Substitutions in a minibinder against an archaeal HTH hxlR-type domain-containing protein

Target sequence: MRATHGSALNLRSQIETHPHTEQVARLQQECDPVFARVDKLLALLNKSKLLHILYLLNAKQRPMRFTELKQLVDSSSTTVSRRLEELEKNGLITRRVVGTYPKTVEYNMTEDARCLAPTIQSMYDWIVERDVALV

Starting binder sequence: SGIPEALEEVIYEALRVALAAMILLSDENPSDELFERFVDELREAFREFFEELKRALRENSAEEAYRAFDRFMRRVQEIYRRYKSQ

Co-folded model of the target and the binder:
């Protein structure tokens, strides 16, 4: 984990204004909504490969076909299909029929899912940069 | 010292840690039931982490916020190791 103290070194001004119970209660009220959003995000991503599919759709910046996703996710067709259904059900991707002979389907991120893009990119950069071992 | 900045920093880092753990376990191709339980444990760890952050805010202590993050990180590592071994 990288040290984050550098960006927080201007903490004294905030501490000097903090001692009042009203300020503490206000900041505590802000924590509960943040927790709720984090908790909901984790609950939405509670199957394997969901994050990987979102990462690929974000990284490619274009709709992807099922066979392309299946190859890049390195999982069974059944698993990938179930993950795509879950993401669609939760409003994170759309499915679109784009061809008729043969019938061709493409998947793309929704606008709601695109607000996750900075976090997804930062997570992968974090893993690569730090070579984190959770073992 | 600056509690609002410390809270923002450790919450973002904690989210990155949890998402990284989910990617790493996902690569082991776990069963749906195993992965769902793993995520449930991460959600519980976040709940405890946020309660510790609220205490750090009451104590006006950025140091306690950073220590809460260190405990969260170790807890995620322990959870990950346990689920990876299954």
């Amino acid at each position: 984990m990288r040290a984050t103290h550098g960006s927080a070194l201007n903490l004294r001004s905030q501490i000097e204004t903090h001692p009042h119970t009203e300020q503490v209660a206000r900041l505590q009220q802000e924590c509960d909504p943040v927790f709720a959003r984090v908790d909901k995000l984790l609950a939405l991503l509670n199957k394997s490969k969901l994050l990987h599919i979102l990462y690929l759709l974000n990284a490619k910046q274009r709709p992807m076909r099922f066979t392309e996703l299946k190859q890049l996710v390195d999982s069974s067709s059944t698993t990938v299909s179930r993950r795509l259904e879950e993401l669609e059900k939760n409003g994170l991707i759309t499915r679109r029929v784009v061809g008729t002979y043969p019938k061709t389907v493409e998947y793309n991120m929704t606008e709601d899912a695109r607000c996750l893009a900075p976090t997804i990119q930062s997570m992968y950069d974090w893993i690569v940069e730090r070579d984190v071992a959770l073992v | 010292s600056g509690i609002p900045e410390a809270l923002e920093e450790v919450i973002y880092e904690a989210l990155r840690v949890a998402l990284a753990a989910m990617i790493l376990l996902s690569d082991e191709n776990p069963s749906d039931e195993l992965f769902e339980r793993f995520v449930d444990e991460l959600r519980e760890a976040f709940r405890e982490f946020f309660e510790e952050l609220k205490r750090a805010l009451r104590e006006n202590s950025a140091e306690e916020a950073y220590r809460a993050f260190d405990r969260f990180m170790r807890r995620v590592q322990e959870i990950y190791r346990r689920y990876k071994s299954q």

The target was an archaeal HTH hxlR-type domain-containing protein, and the binder was an 86-residue design with three helices. The site was mostly helical. Binder helix 1 lay across a largely nonpolar surface that included target Leu51, Met123, Trp126 and Ile127. Helix 2 followed the target from Leu27 to Ser48, where hydrophobic side chains mixed with charged ones, and helix 3 reached the target's C-terminal end.

Every structure and every effect on binding described here was computed, not measured. Each variant was made from the running best, initially the starting design, and its substitutions were carried forward only if it ranked higher.

With N60Q, the binder was predicted to bind just as before. Position 60 sat in a binder loop, and neither asparagine nor the longer glutamine made a lasting contact with the target.

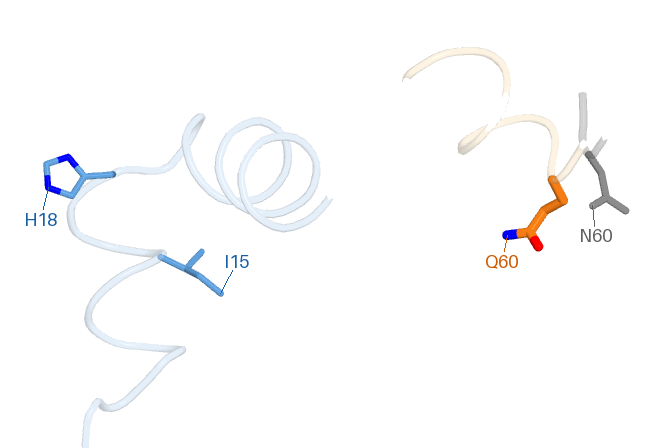
N60Q near target Ile15 and His18, with the old side chain in gray, the new one in orange and target residues in blue. In every panel, a dashed line is a polar contact in that particular model; only those that persist from model to model count as bonds in the text.

The binder carrying P4R+R16I was predicted to outperform the starting design and became the running best. Both positions lay in helix 1. Pro4 had rested on target Leu27, whereas Arg4 reached target Ile15 and Glu16. Binder Arg16 had hydrogen-bonded to target Ser122 and leaned on Trp126; the isoleucine gave up that bond and packed against Ser122, Met123 and Trp126. A branched hydrocarbon plausibly suited this nonpolar patch better than a charge, although the gain could not be assigned to either substitution alone.

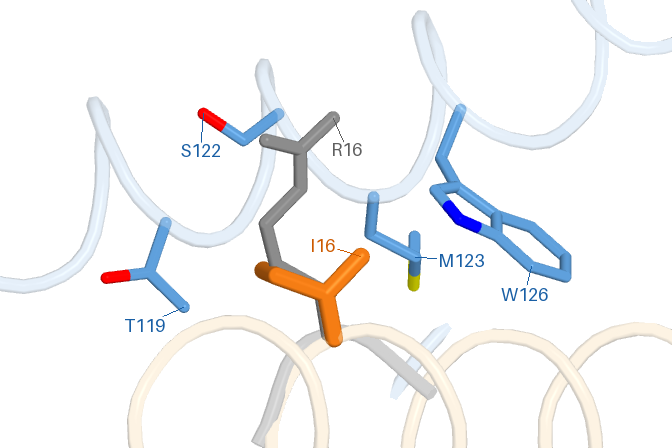
R16I with target Thr119, Ser122, Met123 and Trp126.

The M22Y+N29K substitutions compromised predicted affinity. In helix 1, Met22 had packed against target Leu42 and Leu45. Tyr22 instead touched target Leu45 and Leu51 and hydrogen-bonded to the backbone of Leu45 and Lys47. In the following binder loop, position 29 exchanged a hydrogen bond to target Lys49 for a salt bridge with Asp74. The binder shifted, gaining some contacts but losing others, including those of its Tyr12 and Val17 with target Ser122 and Trp126. The new interactions may have come at the expense of how helix 1 was seated.

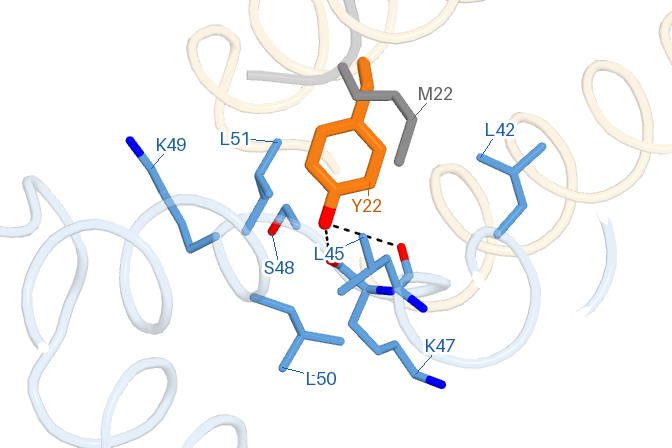
M22Y among target Leu42, Leu45, Lys47 and Leu51.

With R43Y, the binder was expected to bind far less avidly. Arg43, in helix 2, had formed a salt bridge with target Asp39 while lying against Leu42 and Ala43. Tyrosine kept only an uncharged contact with Asp39. This single substitution suggested that the site favored arginine's combination of a positive tip and a long, flexible stem.

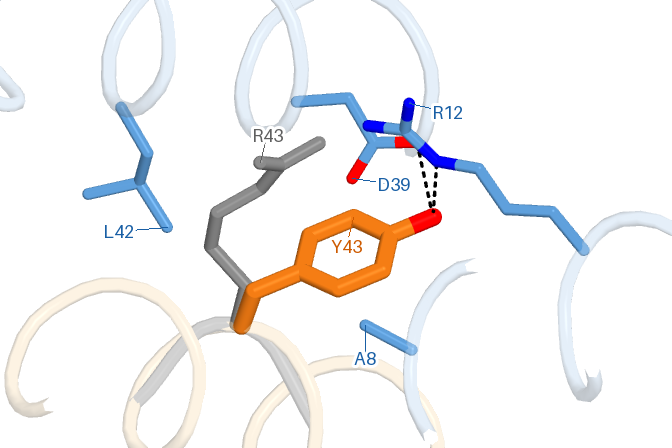
R43Y with target Ala8, Arg12, Asp39 and Leu42, the old binder laid onto the new pose.

The binder carrying D27L matched the running best in predicted binding. Asp27, at the end of helix 1, had hydrogen-bonded to target His52, while leucine only grazed Lys49 and His52. That hydrogen bond appeared dispensable, perhaps because water could satisfy the same polar groups.

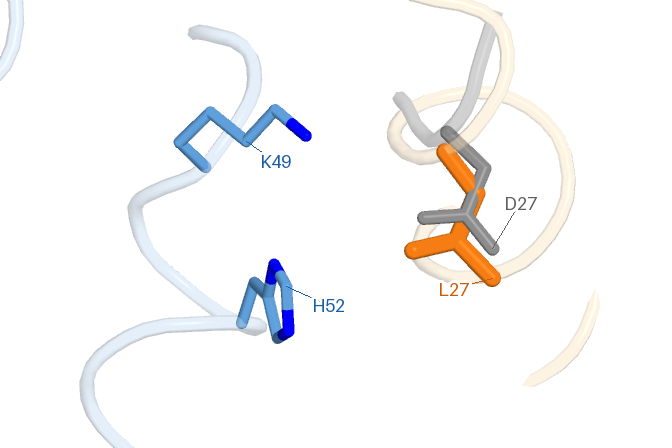
D27L beside target Lys49 and His52.

The V17M+F35P substitutions severely compromised predicted affinity, and the binder could no longer be placed reliably on the target. Val17 in helix 1 had touched target Trp126, and the binder's Phe35 in helix 2 had covered target Asn46, Lys47 and Ser48. Proline lacks both a broad aromatic face and the backbone amide hydrogen that sustains a helix. It was a plausible cause, but the longer methionine may also have contributed.

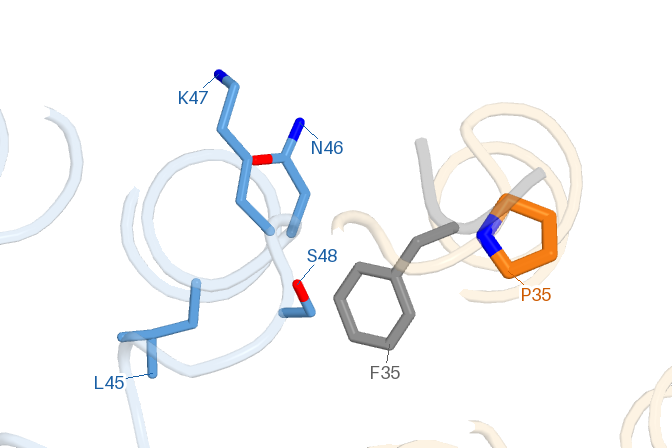
F35P with target Leu45, Asn46, Lys47 and Ser48.

With L24F+S26L, the binder was predicted to bind far less avidly, and no trustworthy complex emerged. In helix 1, Leu24 had packed against target Ile127 and Leu134. Binder Ser26 had sat against target Ser48, hydrogen-bonding to His52 and the backbone of Lys49. Both replacements added bulk, and a leucine side chain cannot form hydrogen bonds, so crowding or lost polar contacts could have been responsible.

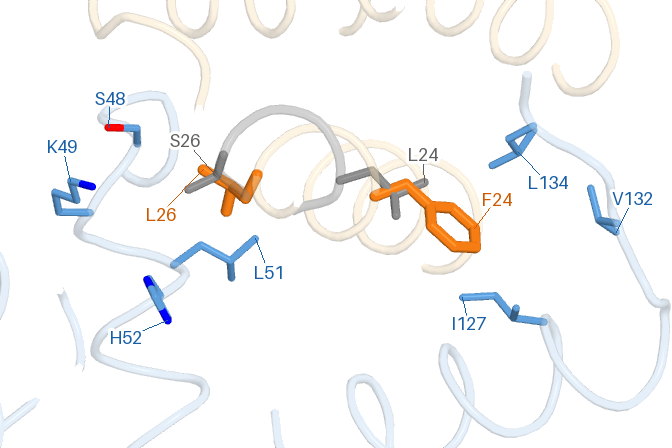
L24F+S26L with target Ser48, Lys49, His52, Ile127 and Leu134.

The binder carrying E8Y+I23H fell far below the running best in predicted binding, leaving its placement uncertain. Both positions were in helix 1. Glu8 had made a salt bridge and a backbone hydrogen bond with target Arg12, and binder Ile23 had nestled among target Leu51, His52 and Met123. Burying a polar imidazole there may have been costly, though its effect was not separated from that of the tyrosine.

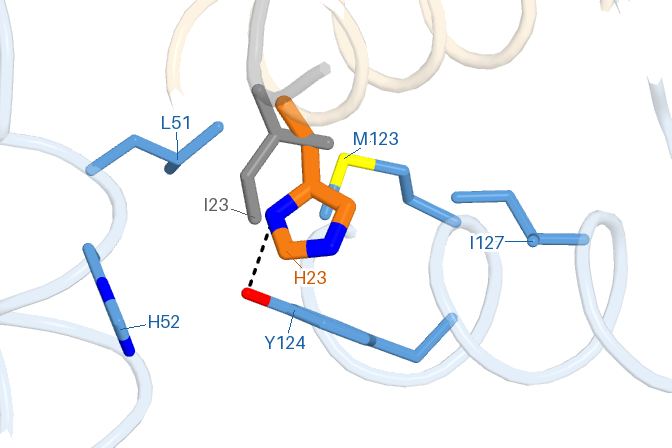
I23H among target Leu51, His52, Met123, Tyr124 and Ile127.

The E8G substitution spared predicted affinity. Glycine lost the interactions with target Arg12 and established none in their place. The preceding failure was therefore unlikely to have come simply from losing binder Glu8, which left the histidine or the added tyrosine bulk as candidates.

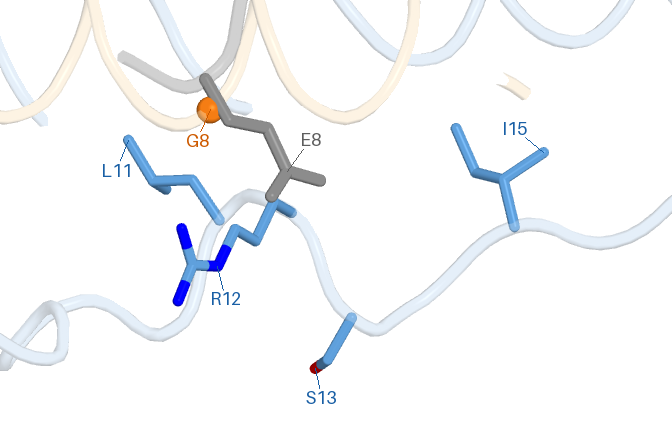
E8G near target Leu11, Arg12, Ser13 and Ile15.

With R43L+R81M, the binder was expected to bind much less avidly. Leu43 still touched target Asp39 and Leu42 but could not form the salt bridge. In helix 3, Met81 lost the contact that arginine had made with target Val135. That loss may have mattered, but the result agreed with R43Y in suggesting that packing could not replace the charge at binder position 43.

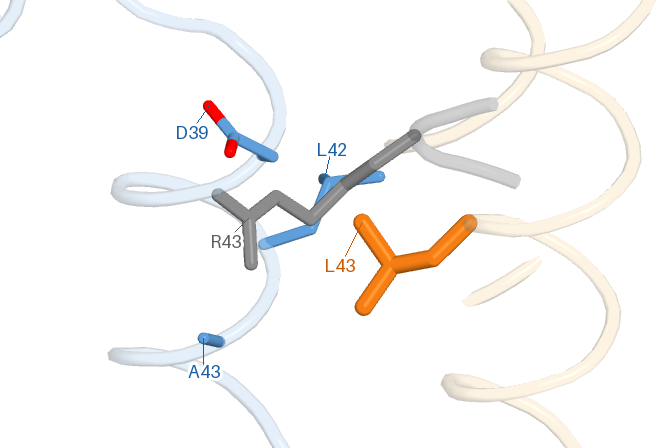
R43L with target Asp39, Leu42 and Ala43.

The binder carrying Y80L was computed to bind about as well as the running best. Both side chains at this helix 3 position rested against target Leu134, so an aliphatic contact apparently served as well as an aromatic one.

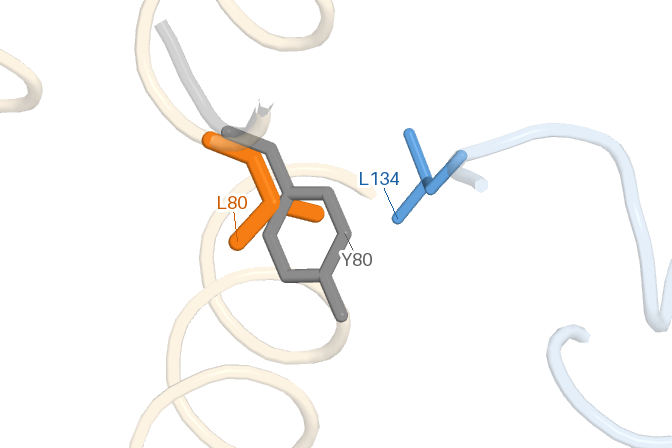
Y80L beside target Leu134.

The R58P substitution left predicted affinity essentially unchanged. Arg58 had only brushed target Gln28, and proline made similarly faint contact with Val24 and Gln28. Its location near the end of helix 2, at the edge of the interface, may explain why even proline was tolerated.

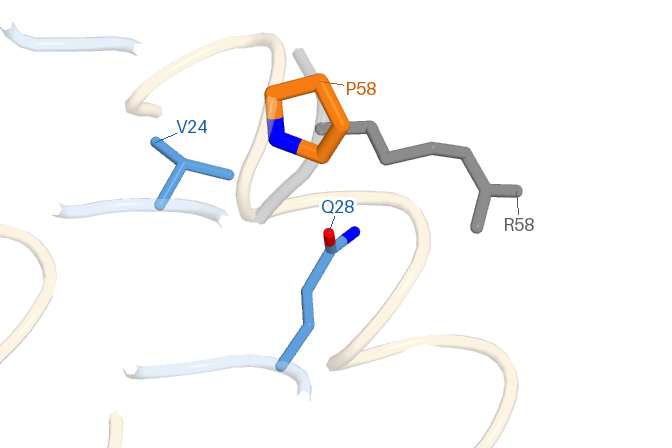
R58P near target Val24 and Gln28.

With R4Y, the binder was predicted to bind much as before. Arg4 had lain against target Ile15 and Glu16, and tyrosine settled against Arg12 and Ile15. The start of helix 1 did not seem to need a positive charge.

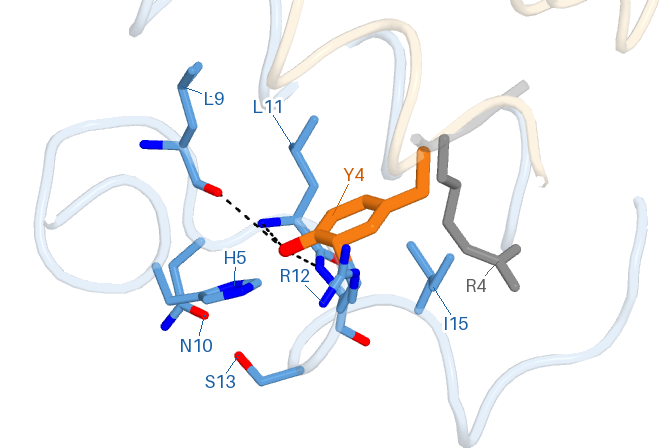
R4Y with nearby target residues, including Arg12 and Ile15.

The binder carrying E13S+N29K underperformed the running best in predicted binding. Glu13 in helix 1 had been in marginal contact with target Trp126, and serine had no persistent partner. Binder Lys29 again replaced the hydrogen bond to target Lys49 with a salt bridge to Asp74, while binder Met22 lost target Leu42 and gained Leu51. Both variants containing N29K ranked lower, which cast suspicion on the lysine, although it was never tested alone.

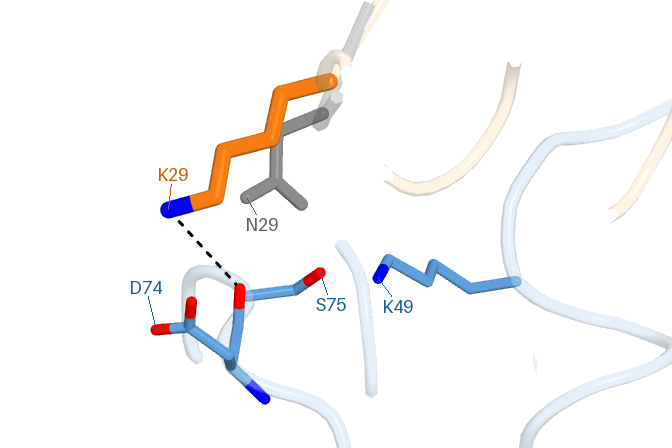
N29K with target Lys49, Asp74 and Ser75.

The I23F substitution boosted predicted affinity and joined P4R+R16I in the running best. Phenylalanine kept the isoleucine's contacts with target Leu51, His52 and Met123 and extended to Tyr124 and Ile127. Binder Gln77 also gained a hydrogen bond to the backbone of target Ala133. The larger nonpolar ring probably filled this hydrophobic pocket more completely. The contrast with the variant containing His23 suggested that being nonpolar mattered as well as having a ring.

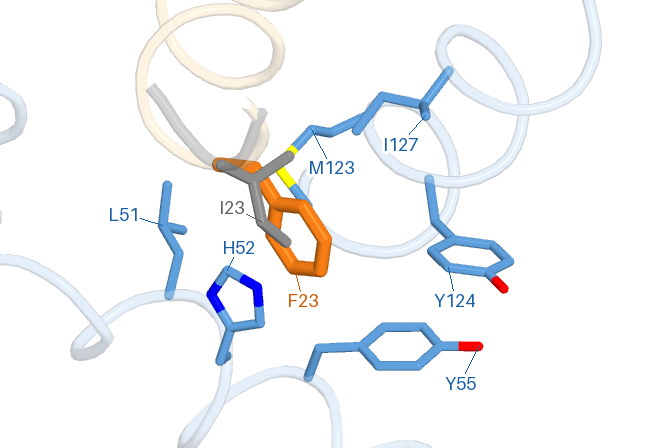
I23F among target Leu51, His52, Tyr55, Met123, Tyr124 and Ile127.

With R4M, the binder was expected to bind about as avidly as the new running best. In that complex, Arg4 lay against target Leu27 and formed a salt bridge with Glu30. Methionine gave up the bridge and touched target Ile15 and Leu27. Binder position 4 thus accepted quite different side chains, and its partners varied between complexes.

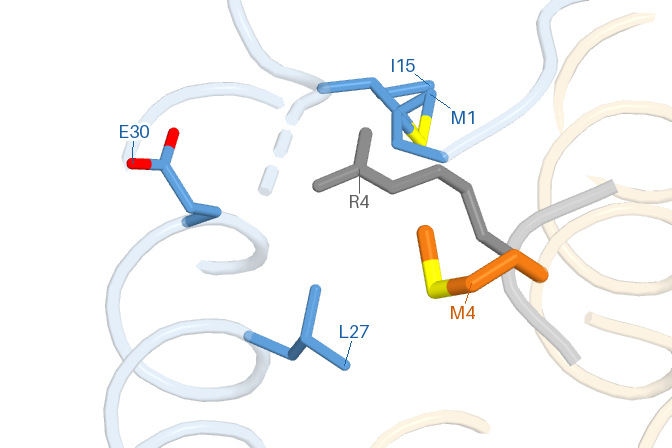
R4M with target Met1, Ile15, Leu27 and Glu30.

The binder carrying D27S+F50M was predicted to match the running best. Asp27 had by now paired with target Lys49 as well as His52; serine lost the salt bridge but kept the hydrogen bond to His52. In helix 2, Phe50 had packed against target Cys31, Val34 and Phe35, and methionine retained Cys31 and Phe35. A flexible hydrophobic side chain seemed adequate there, though new contacts elsewhere, such as binder Ala18 against target Leu42, may have compensated.

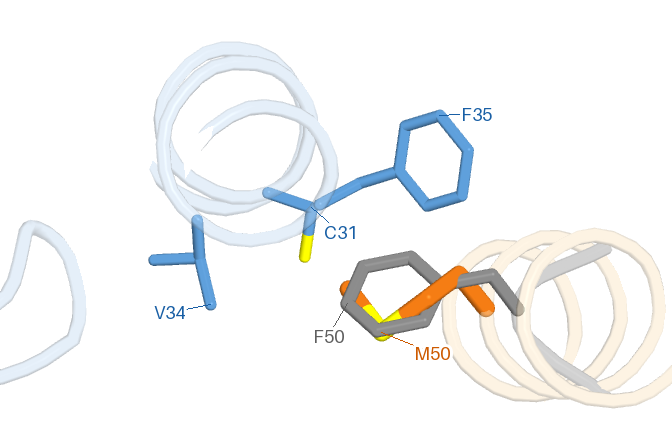
F50M beside target Cys31, Val34 and Phe35.

The R58Y substitution spared predicted affinity. Tyrosine packed against target Val24, where arginine had only skimmed Gln28. The added contact brought no evident benefit, consistent with the tolerance of proline at this peripheral position.

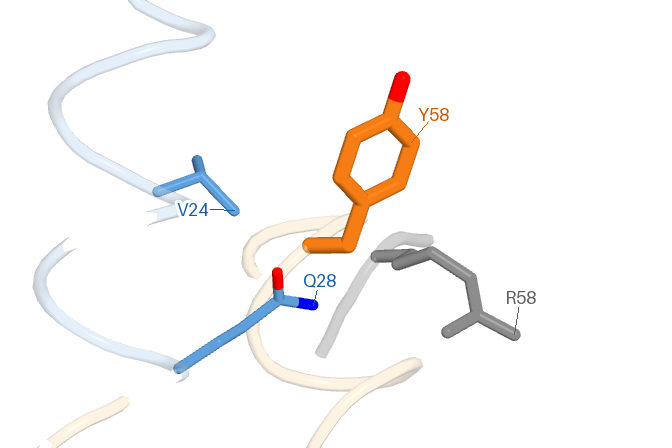
R58Y near target Val24 and Gln28.

With K54E, the binder was predicted to bind about as before. Lys54 in helix 2 had formed a salt bridge with target Asp32. Glutamate put a like charge beside that aspartate, and binder Leu57 lost its contact with target Gln28. These contacts did not explain the absence of a penalty.

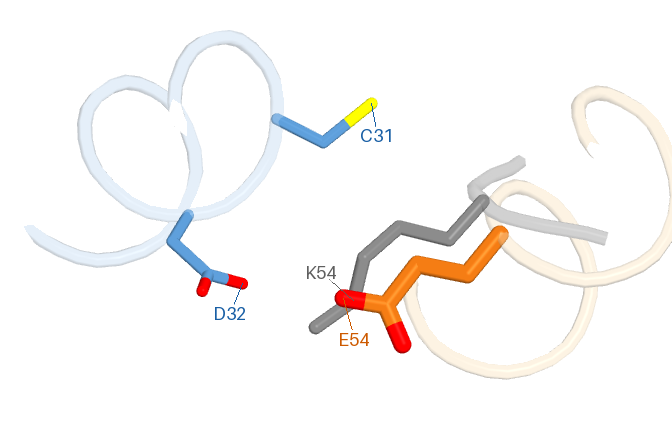
K54E beside target Cys31 and Asp32.

The best design overall carried P4R+R16I+I23F. It ranked far above the starting design, and its interface was predicted with confidence.

Final binder sequence: SGIREALEEVIYEALIVALAAMFLLSDENPSDELFERFVDELREAFREFFEELKRALRENSAEEAYRAFDRFMRRVQEIYRRYKSQ

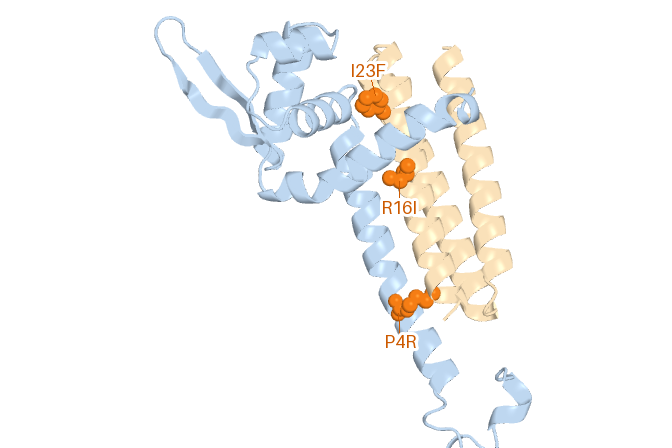
The whole final complex, with the target in pale blue, the binder in pale orange and the side chains of P4R+R16I+I23F as orange spheres.

Taken together, the predictions favored a nonpolar face on binder helix 1 against target Leu51, Met123, Tyr124, Trp126 and Ile127. Phenylalanine at binder position 23 had the most direct support, while isoleucine at 16 was favored only as part of a pair that also replaced Pro4. On helix 2, the clearest preference was for arginine at 43, opposite target Asp39. The predictions also favored keeping binder Val17, Met22, Leu24 and Phe35 for packing, and the small polar Ser26 and Asn29 beside the target's Lys49 loop, although the evidence for all of these came from paired substitutions.

Binder positions 4, 8, 27, 50, 54, 58, 60 and 80 each accepted at least one replacement with little predicted effect, even where a salt bridge was lost. The predictions argued against uncharged residues at binder position 43 and, less directly, against a polar ring at 23, proline at 35, lysine at 29 and extra bulk at 22, 24 or 26.